# Designing a nanobody against a SWIM-type domain-containing protein

The target is a SWIM-type domain-containing protein from Sulfolobaceae.

Target sequence: MSSNQTNRLLLKARRVVKEGRFVSLTLNDALFRIFIYIGRNNDYILNLNFCSCSFYIFNVVLRGKYDFCYHVLGLKYALEKDQITKIELYADDFKEILTEIYAYGKSLKLRRILNKVES

Starting nanobody, numbered sequentially: EVQLVESGGGLVQPGRSLTLSCAASGFSFSSNPAGWYRQAPGKQRELVAAISSGSTIYADSVKGRFTISRDNAKNSIYLQMNSLRPEDTALYYCAKLATVTLNGKIKLVVLYWGQGTQVTVSS

Predicted starting complex, target first:
């Protein structure tokens, strides 16, 4: 990755952290959590080493042109600054959100919860 | 499908007691935070009491007079309301909750509302 590519990803990552797009879902009966990036039209499941977005799959995993996507960089910054919305759920609600992301690319249930937090 | 059905509302005189009940289907109160909210005419809904696996929370205005409880066998929560006052007059709602933490502050978010039961306290 060139320094210009790195700088562009870093700038975008900092912007999306300020937009509050990072969520952690914790399953309350287990020490299990996942991170989700709230995109405009899609939600992405991610950690510091992986993202479900097409940029990561195509440009990092398949082609090897990039070391990461800006979502992964953004997650790193969000964790360092404690700028993550943390939601604790039980199994039924946790499963519903994951099912919606898998089936439809985004979770309306998750977005309804987030809208209520901001109001 | 999640459903919350409140009952037990009515007209009572000041100083008397009333017990509200909420039966749930589609989820278990033993595994989920839940609570009671109320809305007086022209006012916003406010938290009255909440219960989770290890704790209860009460609004300052009802502390010492109201008690939230849970019966896991009946999948129900209750609100025992003692020493009722005219200002307790409101539509009372049962709610299924989630806990959200942002910037070190904990917020309760309502996932589902019941239809409400009216409590009127007047002479």
């Amino acid at each position: 990755m060139s320094s210009n590519q790195t700088n562009r990803l870093l700038l975008k990552a900092r912007r999306v952290v300020k937009e509050g797009r990072f969520v952690s879902l914790t399953l309350n009966d287990a020490l299990f959590r996942i991170f989700i990036y709230i995109g405009r039209n899609n939600d992405y499941i991610l950690n510091l080493n992986f993202c479900s977005c097409s940029f990561y799959i195509f440009n990092v995993v398949l082609r090897g042109k990039y070391d990461f996507c800006y979502h992964v960089l953004g997650l790193k910054y969000a964790l360092e600054k404690d700028q993550i919305t943390k939601i604790e759920l039980y199994a039924d609600d946790f499963k519903e959100i994951l099912t919606e992301i898998y089936a439809y690319g985004k979770s309306l249930k998750l977005r309804r919860i987030l809208n209520k937090v901001e109001s | 499908e999640v459903q919350l059905v409140e009952s037990g509302g009515g007209l009572v005189q000041p100083g008397r007691s009333l017990t509200l009940s909420c039966a749930a289907s589609g989820f278990s109160f033993s595994s989920n935070p839940a609570g009671w909210y109320r809305q007086a005419p022209g006012k916003q809904r406010e938290l009255v009491a909440a219960i989770s696996s290890g704790s209860t929370i009460y609004a300052d205005s009802v502390k010492g007079r109201f008690t939230i409880s849970r019966d896991n066998a009946k999948n129900s929560i209750y609100l025992q309301m003692n020493s009722l006052r005219p200002e307790d007059t409101a539509l009372y709602y049962c709610a299924k909750l989630a806990t959200v933490t942002l910037n070190g502050k904990i917020k309760l978010v309502v996932l589902y509302w019941g239809q409400g039961t009216q409590v009127t306290v007047s002479s």

All structures and outcomes described here are computed predictions, and none has been measured.

## 1. V110W and L111E

What happens when the binder's CDR3 loop takes V110W and L111E? The pair is predicted to destabilize the complex greatly, so the starting design remains the current lead. Originally, the backbone of binder Val110 hydrogen-bonds to target Lys116, and Leu111 rests against target Ile113. The variant cannot be placed reliably. A charge beside hydrophobic Ile113 may be costly, but so may the bulky tryptophan.

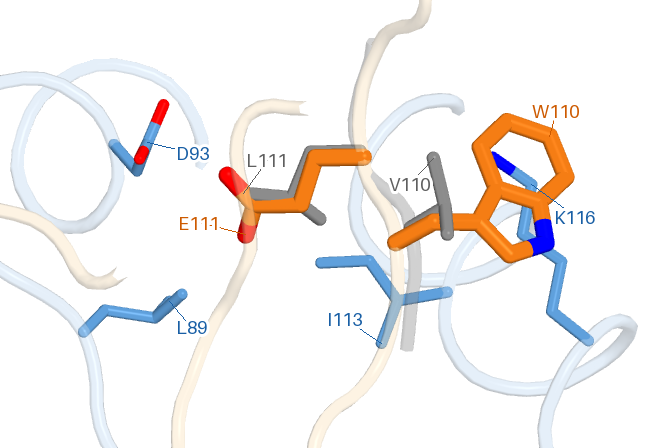
V110W and L111E overlaid on the earlier pose, with old side chains gray, new ones orange and target residues, including Ile113 and Lys116, blue. In every panel, a dashed line is a polar contact in that particular model; only those that persist from model to model count as bonds in the text.

## 2. K107Q

How does K107Q, also in CDR3, fare? It is predicted to stabilize the complex greatly and is carried forward. Binder Lys107 lies against target Val117 and hydrogen-bonds to its backbone, whereas Gln107 makes both kinds of contact with target Glu118. The shorter, neutral amide may fit this stretch of backbone better.

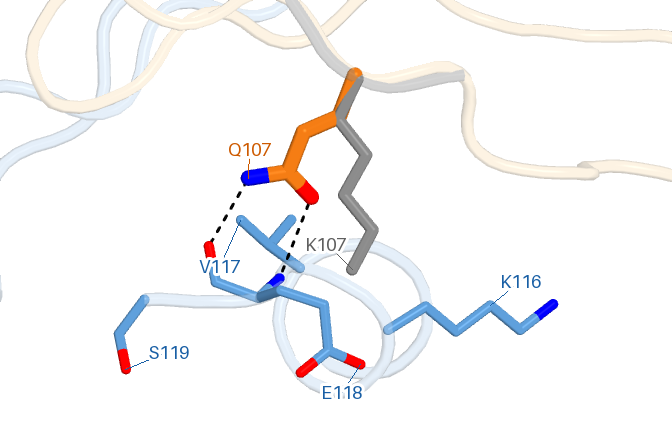
K107Q beside target Val117 and Glu118.

## 3. V100I and T101Q

What do the CDR3 mutations V100I and T101Q do together? They are predicted to destabilize the complex severely and are dropped. In the current lead, Val100 nestles against target Ile87 and Val117, while Thr101 pairs backbone to backbone with target Lys86. No dependable pose emerges for the variant. Isoleucine may crowd a snug site, or losing the strand-favoring threonine may loosen the pairing.

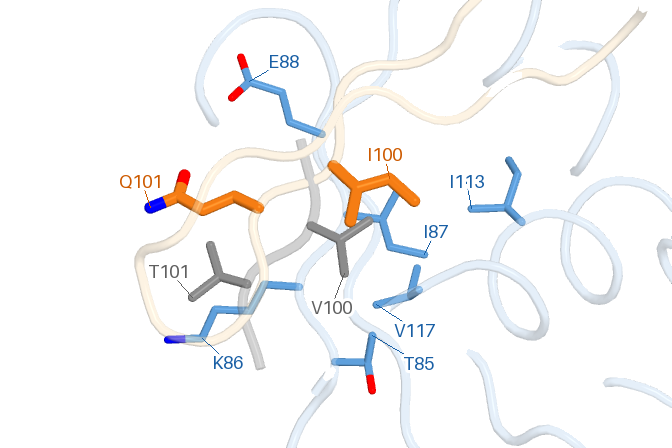
V100I and T101Q near target Lys86, Ile87 and Val117.

## 4. P33M and T101W

What if P33M in CDR1 accompanies T101W in CDR3? A large destabilization is predicted, and neither is kept. Binder Pro33 sits against target Tyr90, which Met33 only grazes. Trp101 retains the backbone bond to target Lys86 and adds packing there. Elsewhere, binder Lys96 gains a salt bridge to target Asp92, but binder Val109 loses target Ile113. The lost packing may outweigh the gains, though neither mutation can be singled out.

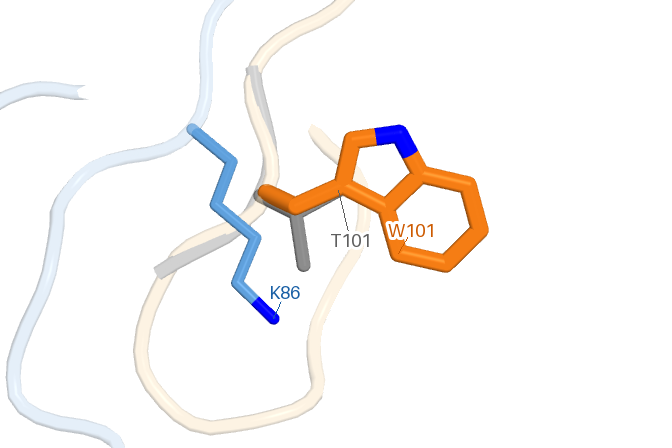
T101W beside target Lys86.

## 5. P33L

What does P33L do alone? Predicted stability stays about the same, and the current lead stands. Binder Leu33 hardly reaches target Tyr90, and Ser31 loses its packing on that ring. Meanwhile, binder Lys96 and Gln107 gain contacts with target Asp92 and Val117, respectively, which may compensate.

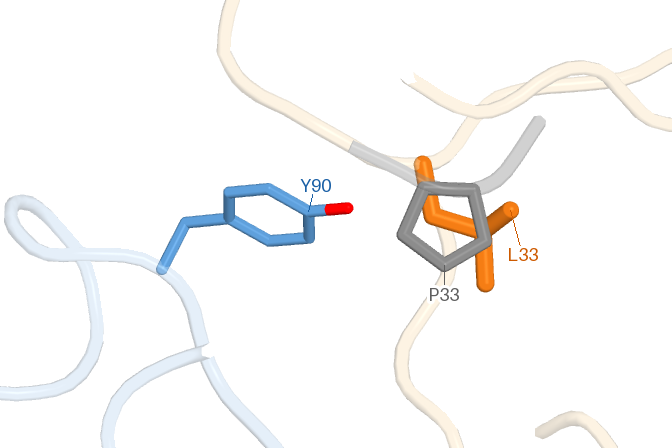
P33L beside target Tyr90.

## 6. T101D

How does the complex respond to T101D? This mutation is predicted to destabilize it, so threonine stays. Binder Asp101 keeps the backbone bond to target Lys86 and packs against that residue, but no salt bridge appears despite their opposite charges. The contacts do not explain the loss. One possibility is that threonine, branched close to the backbone, holds the extended shape needed for strand pairing better.

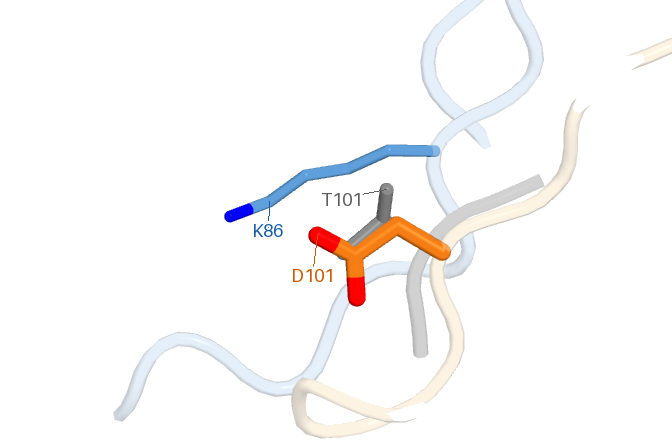
T101D beside target Lys86.

## 7. T101E and L111R

What follows from combining T101E and L111R in CDR3? The prediction is a strongly destabilized complex, and both are discarded. The current lead uses these positions to bond with the backbone of target Lys86 and cover target Ile113, but the variant's placement is too uncertain to compare. Either losing threonine or putting a charge against a hydrophobic surface could be responsible.

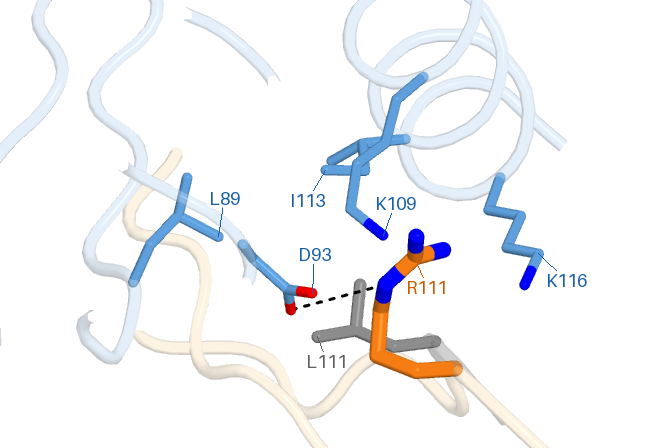
L111R near target Lys109, Ile113 and Lys116.

## 8. L102I and Q107H

Where do L102I and Q107H in CDR3 take the design? They are predicted to destabilize the complex sharply and are set aside. Binder Leu102 touches target Thr85 and Val117, while Ile102 keeps only Thr85. His107 leans on target Val117, giving up glutamine's hydrogen bond and packing with Glu118. This may undo the benefit of K107Q, although isoleucine could contribute too.

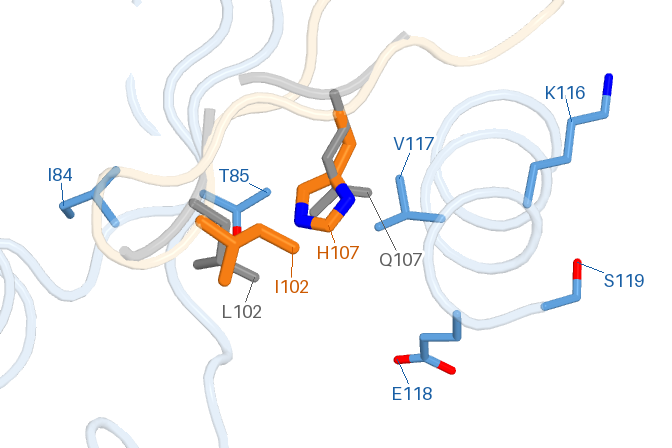
L102I and Q107H near target Thr85, Val117 and Glu118.

## 9. K105R

What is the effect of K105R in CDR3? It leaves predicted stability essentially unchanged and is not adopted. Neither lysine nor arginine makes a lasting target contact here, and the binder keeps its positive charge, so the interface probably sees little difference.

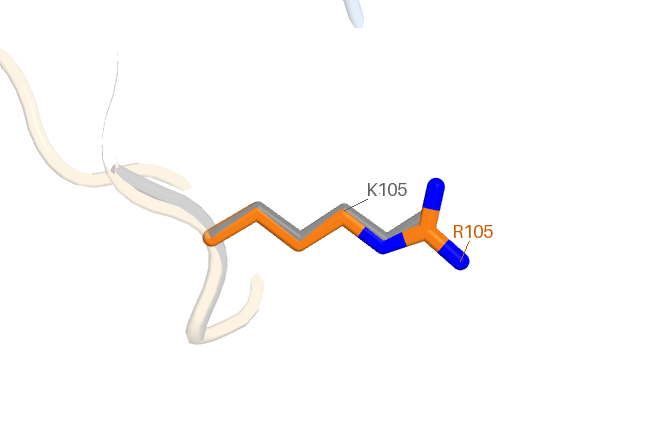
K105R, with no target residue close enough to draw.

## 10. Q107R

How does Q107R compare with the current lead? It is predicted to destabilize the complex greatly, so glutamine remains. Binder Arg107 trades the packing and backbone hydrogen bond at target Glu118 for the same contacts at Val117, just where the original lysine sat. Both long, positive side chains fare poorly, suggesting that glutamine's reach or neutrality suits this site.

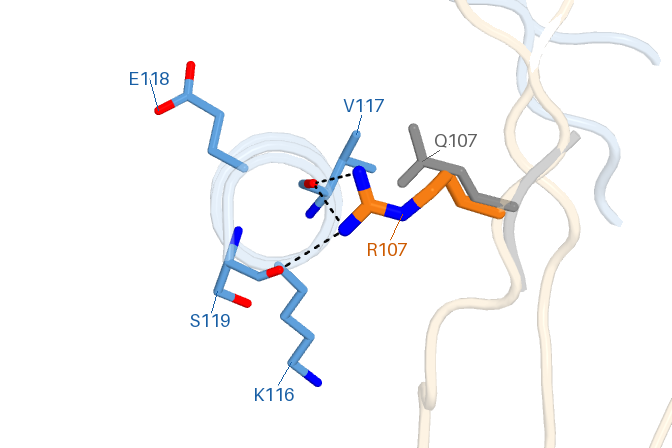
Q107R beside target Val117 and Glu118.

## 11. A98Y and L102W

What happens when A98Y and L102W add aromatic rings to CDR3? Modelled stability hardly moves, and neither is retained. Binder Ala98 only brushes target Glu88 and Leu89, whereas Tyr98 packs against Leu89, Asp93 and Ile113 and hydrogen-bonds to Asp93. Trp102 keeps target Thr85 but exchanges Val117 for Gln83 and Ile84.

Other shifts may offset the added packing. Binder Lys96 approaches the similarly charged target Lys109, binder Val110 loses its bond to target Lys116, and binder Ser31 leaves target Tyr90.

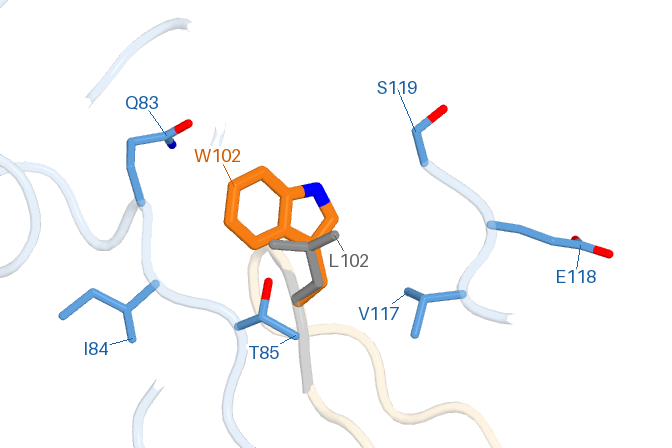
L102W near target Gln83, Ile84 and Thr85.

## 12. G54R and A98V

What comes of G54R in CDR2 together with A98V in CDR3? They are predicted to stabilize the complex, and both enter the current lead. Binder position 54 has no persistent target contact before or after. Val98 reaches target Ile113, which alanine did not. Compact hydrophobic packing is a plausible explanation, but neither mutation is tested alone.

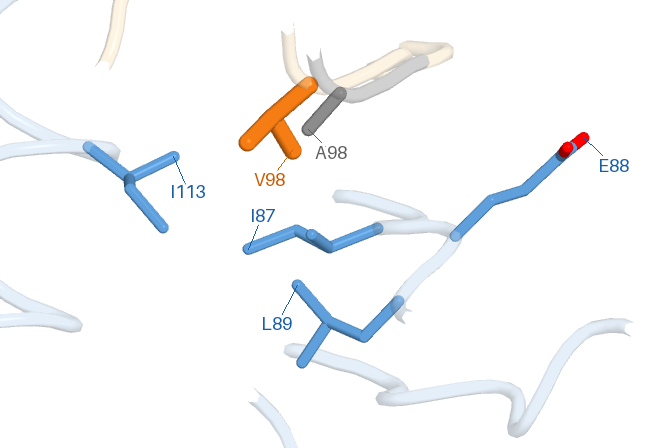
A98V near target Leu89 and Ile113.

## 13. K105R

How does K105R behave in this background? The complex is predicted to be about as stable as before, so lysine stays. Where binder Lys105 has no regular partner, Arg105 now hydrogen-bonds to the backbones of target Glu118 and Ser119. Binder Ser31, however, loses a backbone hydrogen bond to target Tyr90. These changes may cancel, or the new bonds may be too exposed to add much.

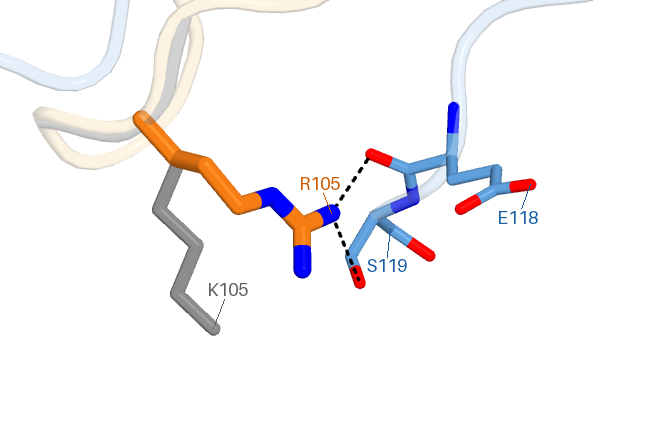
K105R beside target Glu118 and Ser119.

## 14. V98Q and Y112W

What do V98Q and Y112W, both in CDR3, bring? They are predicted to destabilize the complex heavily and are rejected. In the current lead, Val98 contacts target Ile113, while Tyr112 merely skims target Lys109 and Arg112. The variant has no trustworthy pose. Polar glutamine may suit the hydrophobic site poorly, though tryptophan's bulk could also matter.

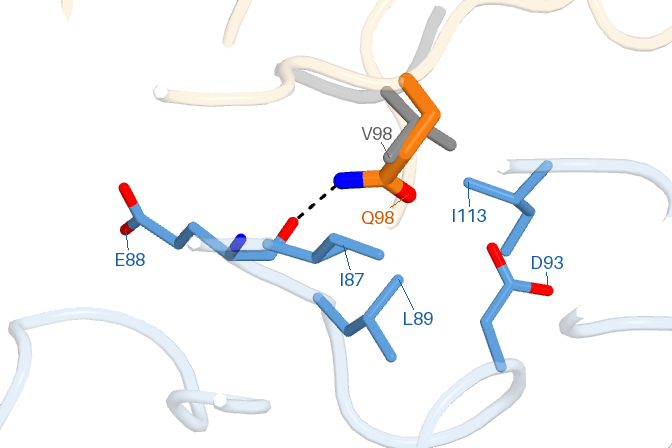
V98Q near target Leu89 and Ile113.

## 15. S31E and L102F

What results from S31E in CDR1 with L102F in CDR3? No appreciable change in stability is predicted, and the current lead holds. Binder Glu31 still packs against target Tyr90 but lacks serine's backbone hydrogen bond. Leu102 here touches target Thr85, Val117 and Ser119, whereas Phe102 lies along Gln83, Ile84 and Thr85. Binder Asn103 also gains a hydrogen bond to target Gln83. The exchange appears roughly even.

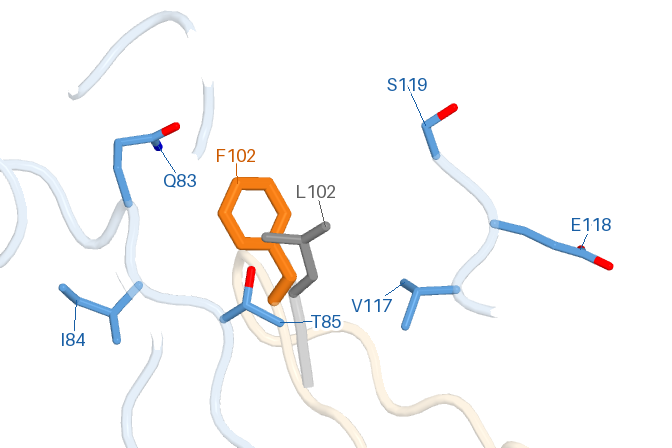
L102F near target Gln83, Ile84 and Thr85.

## 16. S31E and L102R

And if S31E is paired with L102R? This combination is predicted to stabilize the complex and becomes the current lead. Binder Glu31 again keeps only the packing on target Tyr90. Arg102 gives up target Ser119 but stays against Thr85 and Val117, adding a hydrogen bond to Thr85.

Since the previous trial also carries S31E, the difference between them points to arginine, whose long stem can pack while its tip donates hydrogen bonds. The effect of S31E itself remains unknown.

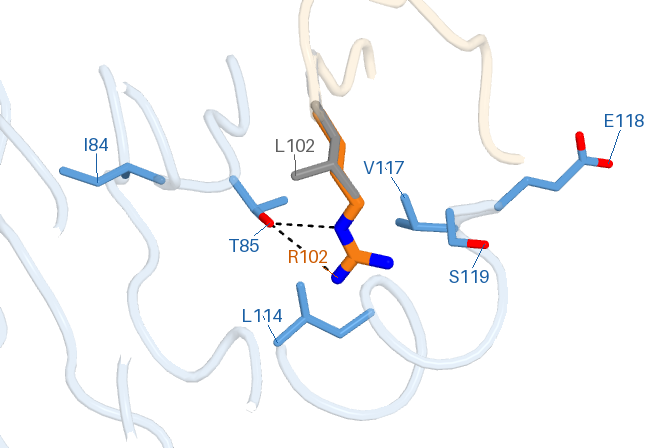
L102R near target Thr85 and Val117.

## 17. P33W

What does P33W do in CDR1? Destabilization of the complex is predicted, so proline is retained. Binder Trp33 makes only glancing contact with target Tyr90, and binder Thr99 loses its packing on target Glu88. Binder Arg54 gains a salt bridge to target Asp29, and Val98 reaches target Leu89, apparently without making up the loss. The large ring may shift how the binder sits.

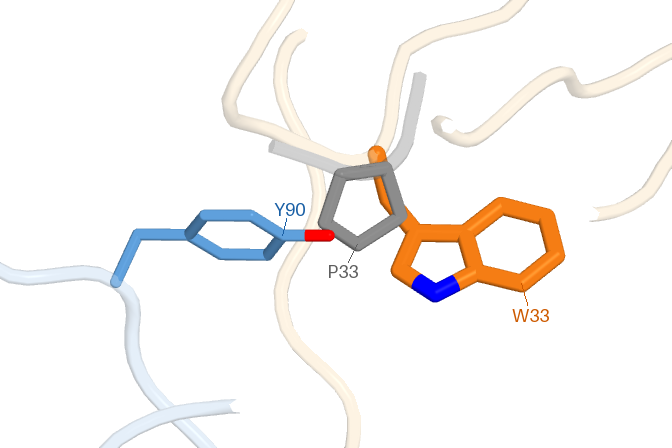
P33W beside target Tyr90.

## What this target wants from a binder

The best design carries S31E, G54R, A98V, L102R and K107Q, and is predicted to form a far more stable complex than the starting nanobody.

Final sequence: EVQLVESGGGLVQPGRSLTLSCAASGFSFSENPAGWYRQAPGKQRELVAAISSRSTIYADSVKGRFTISRDNAKNSIYLQMNSLRPEDTALYYCAKLVTVTRNGKIQLVVLYWGQGTQVTVSS

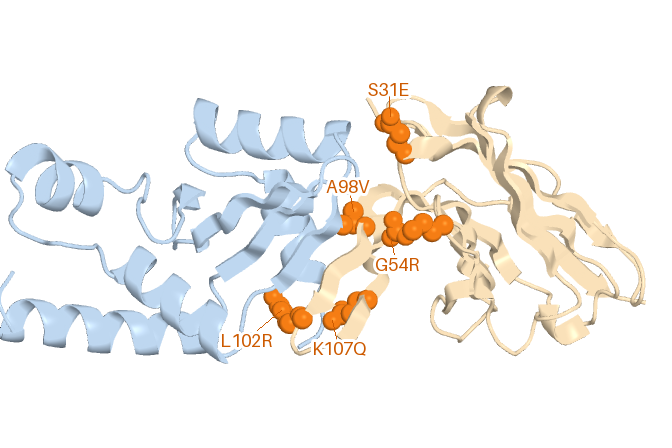
The final complex, with the target pale blue, the binder pale orange and side chains that differ from the start as orange spheres.

The predictions favor a CDR3 whose Thr99 and Thr101 pair with the target strand at Glu88 and Lys86. Modest hydrophobic side chains at binder positions 98, 100, 109 and 111 cover target Ile87, Ile113 and Val117. Around them, the preferred polar contacts run from binder Gln107 to the backbone of target Glu118, and from binder Arg102 to target Thr85. Binder Lys96 keeps a salt bridge with target Asp93, and CDR1 residues 31 to 33 rest against target Tyr90.

The predictions disfavor lysine or arginine at binder position 107, aspartate at 101 and tryptophan at 33. Other replacements for Thr101, charges at 111 and glutamine at 98 also look risky, though they appear only in paired mutations. Designs with aromatic rings at 98 or 102 gain contacts without gaining predicted stability, suggesting that fit matters more here than size.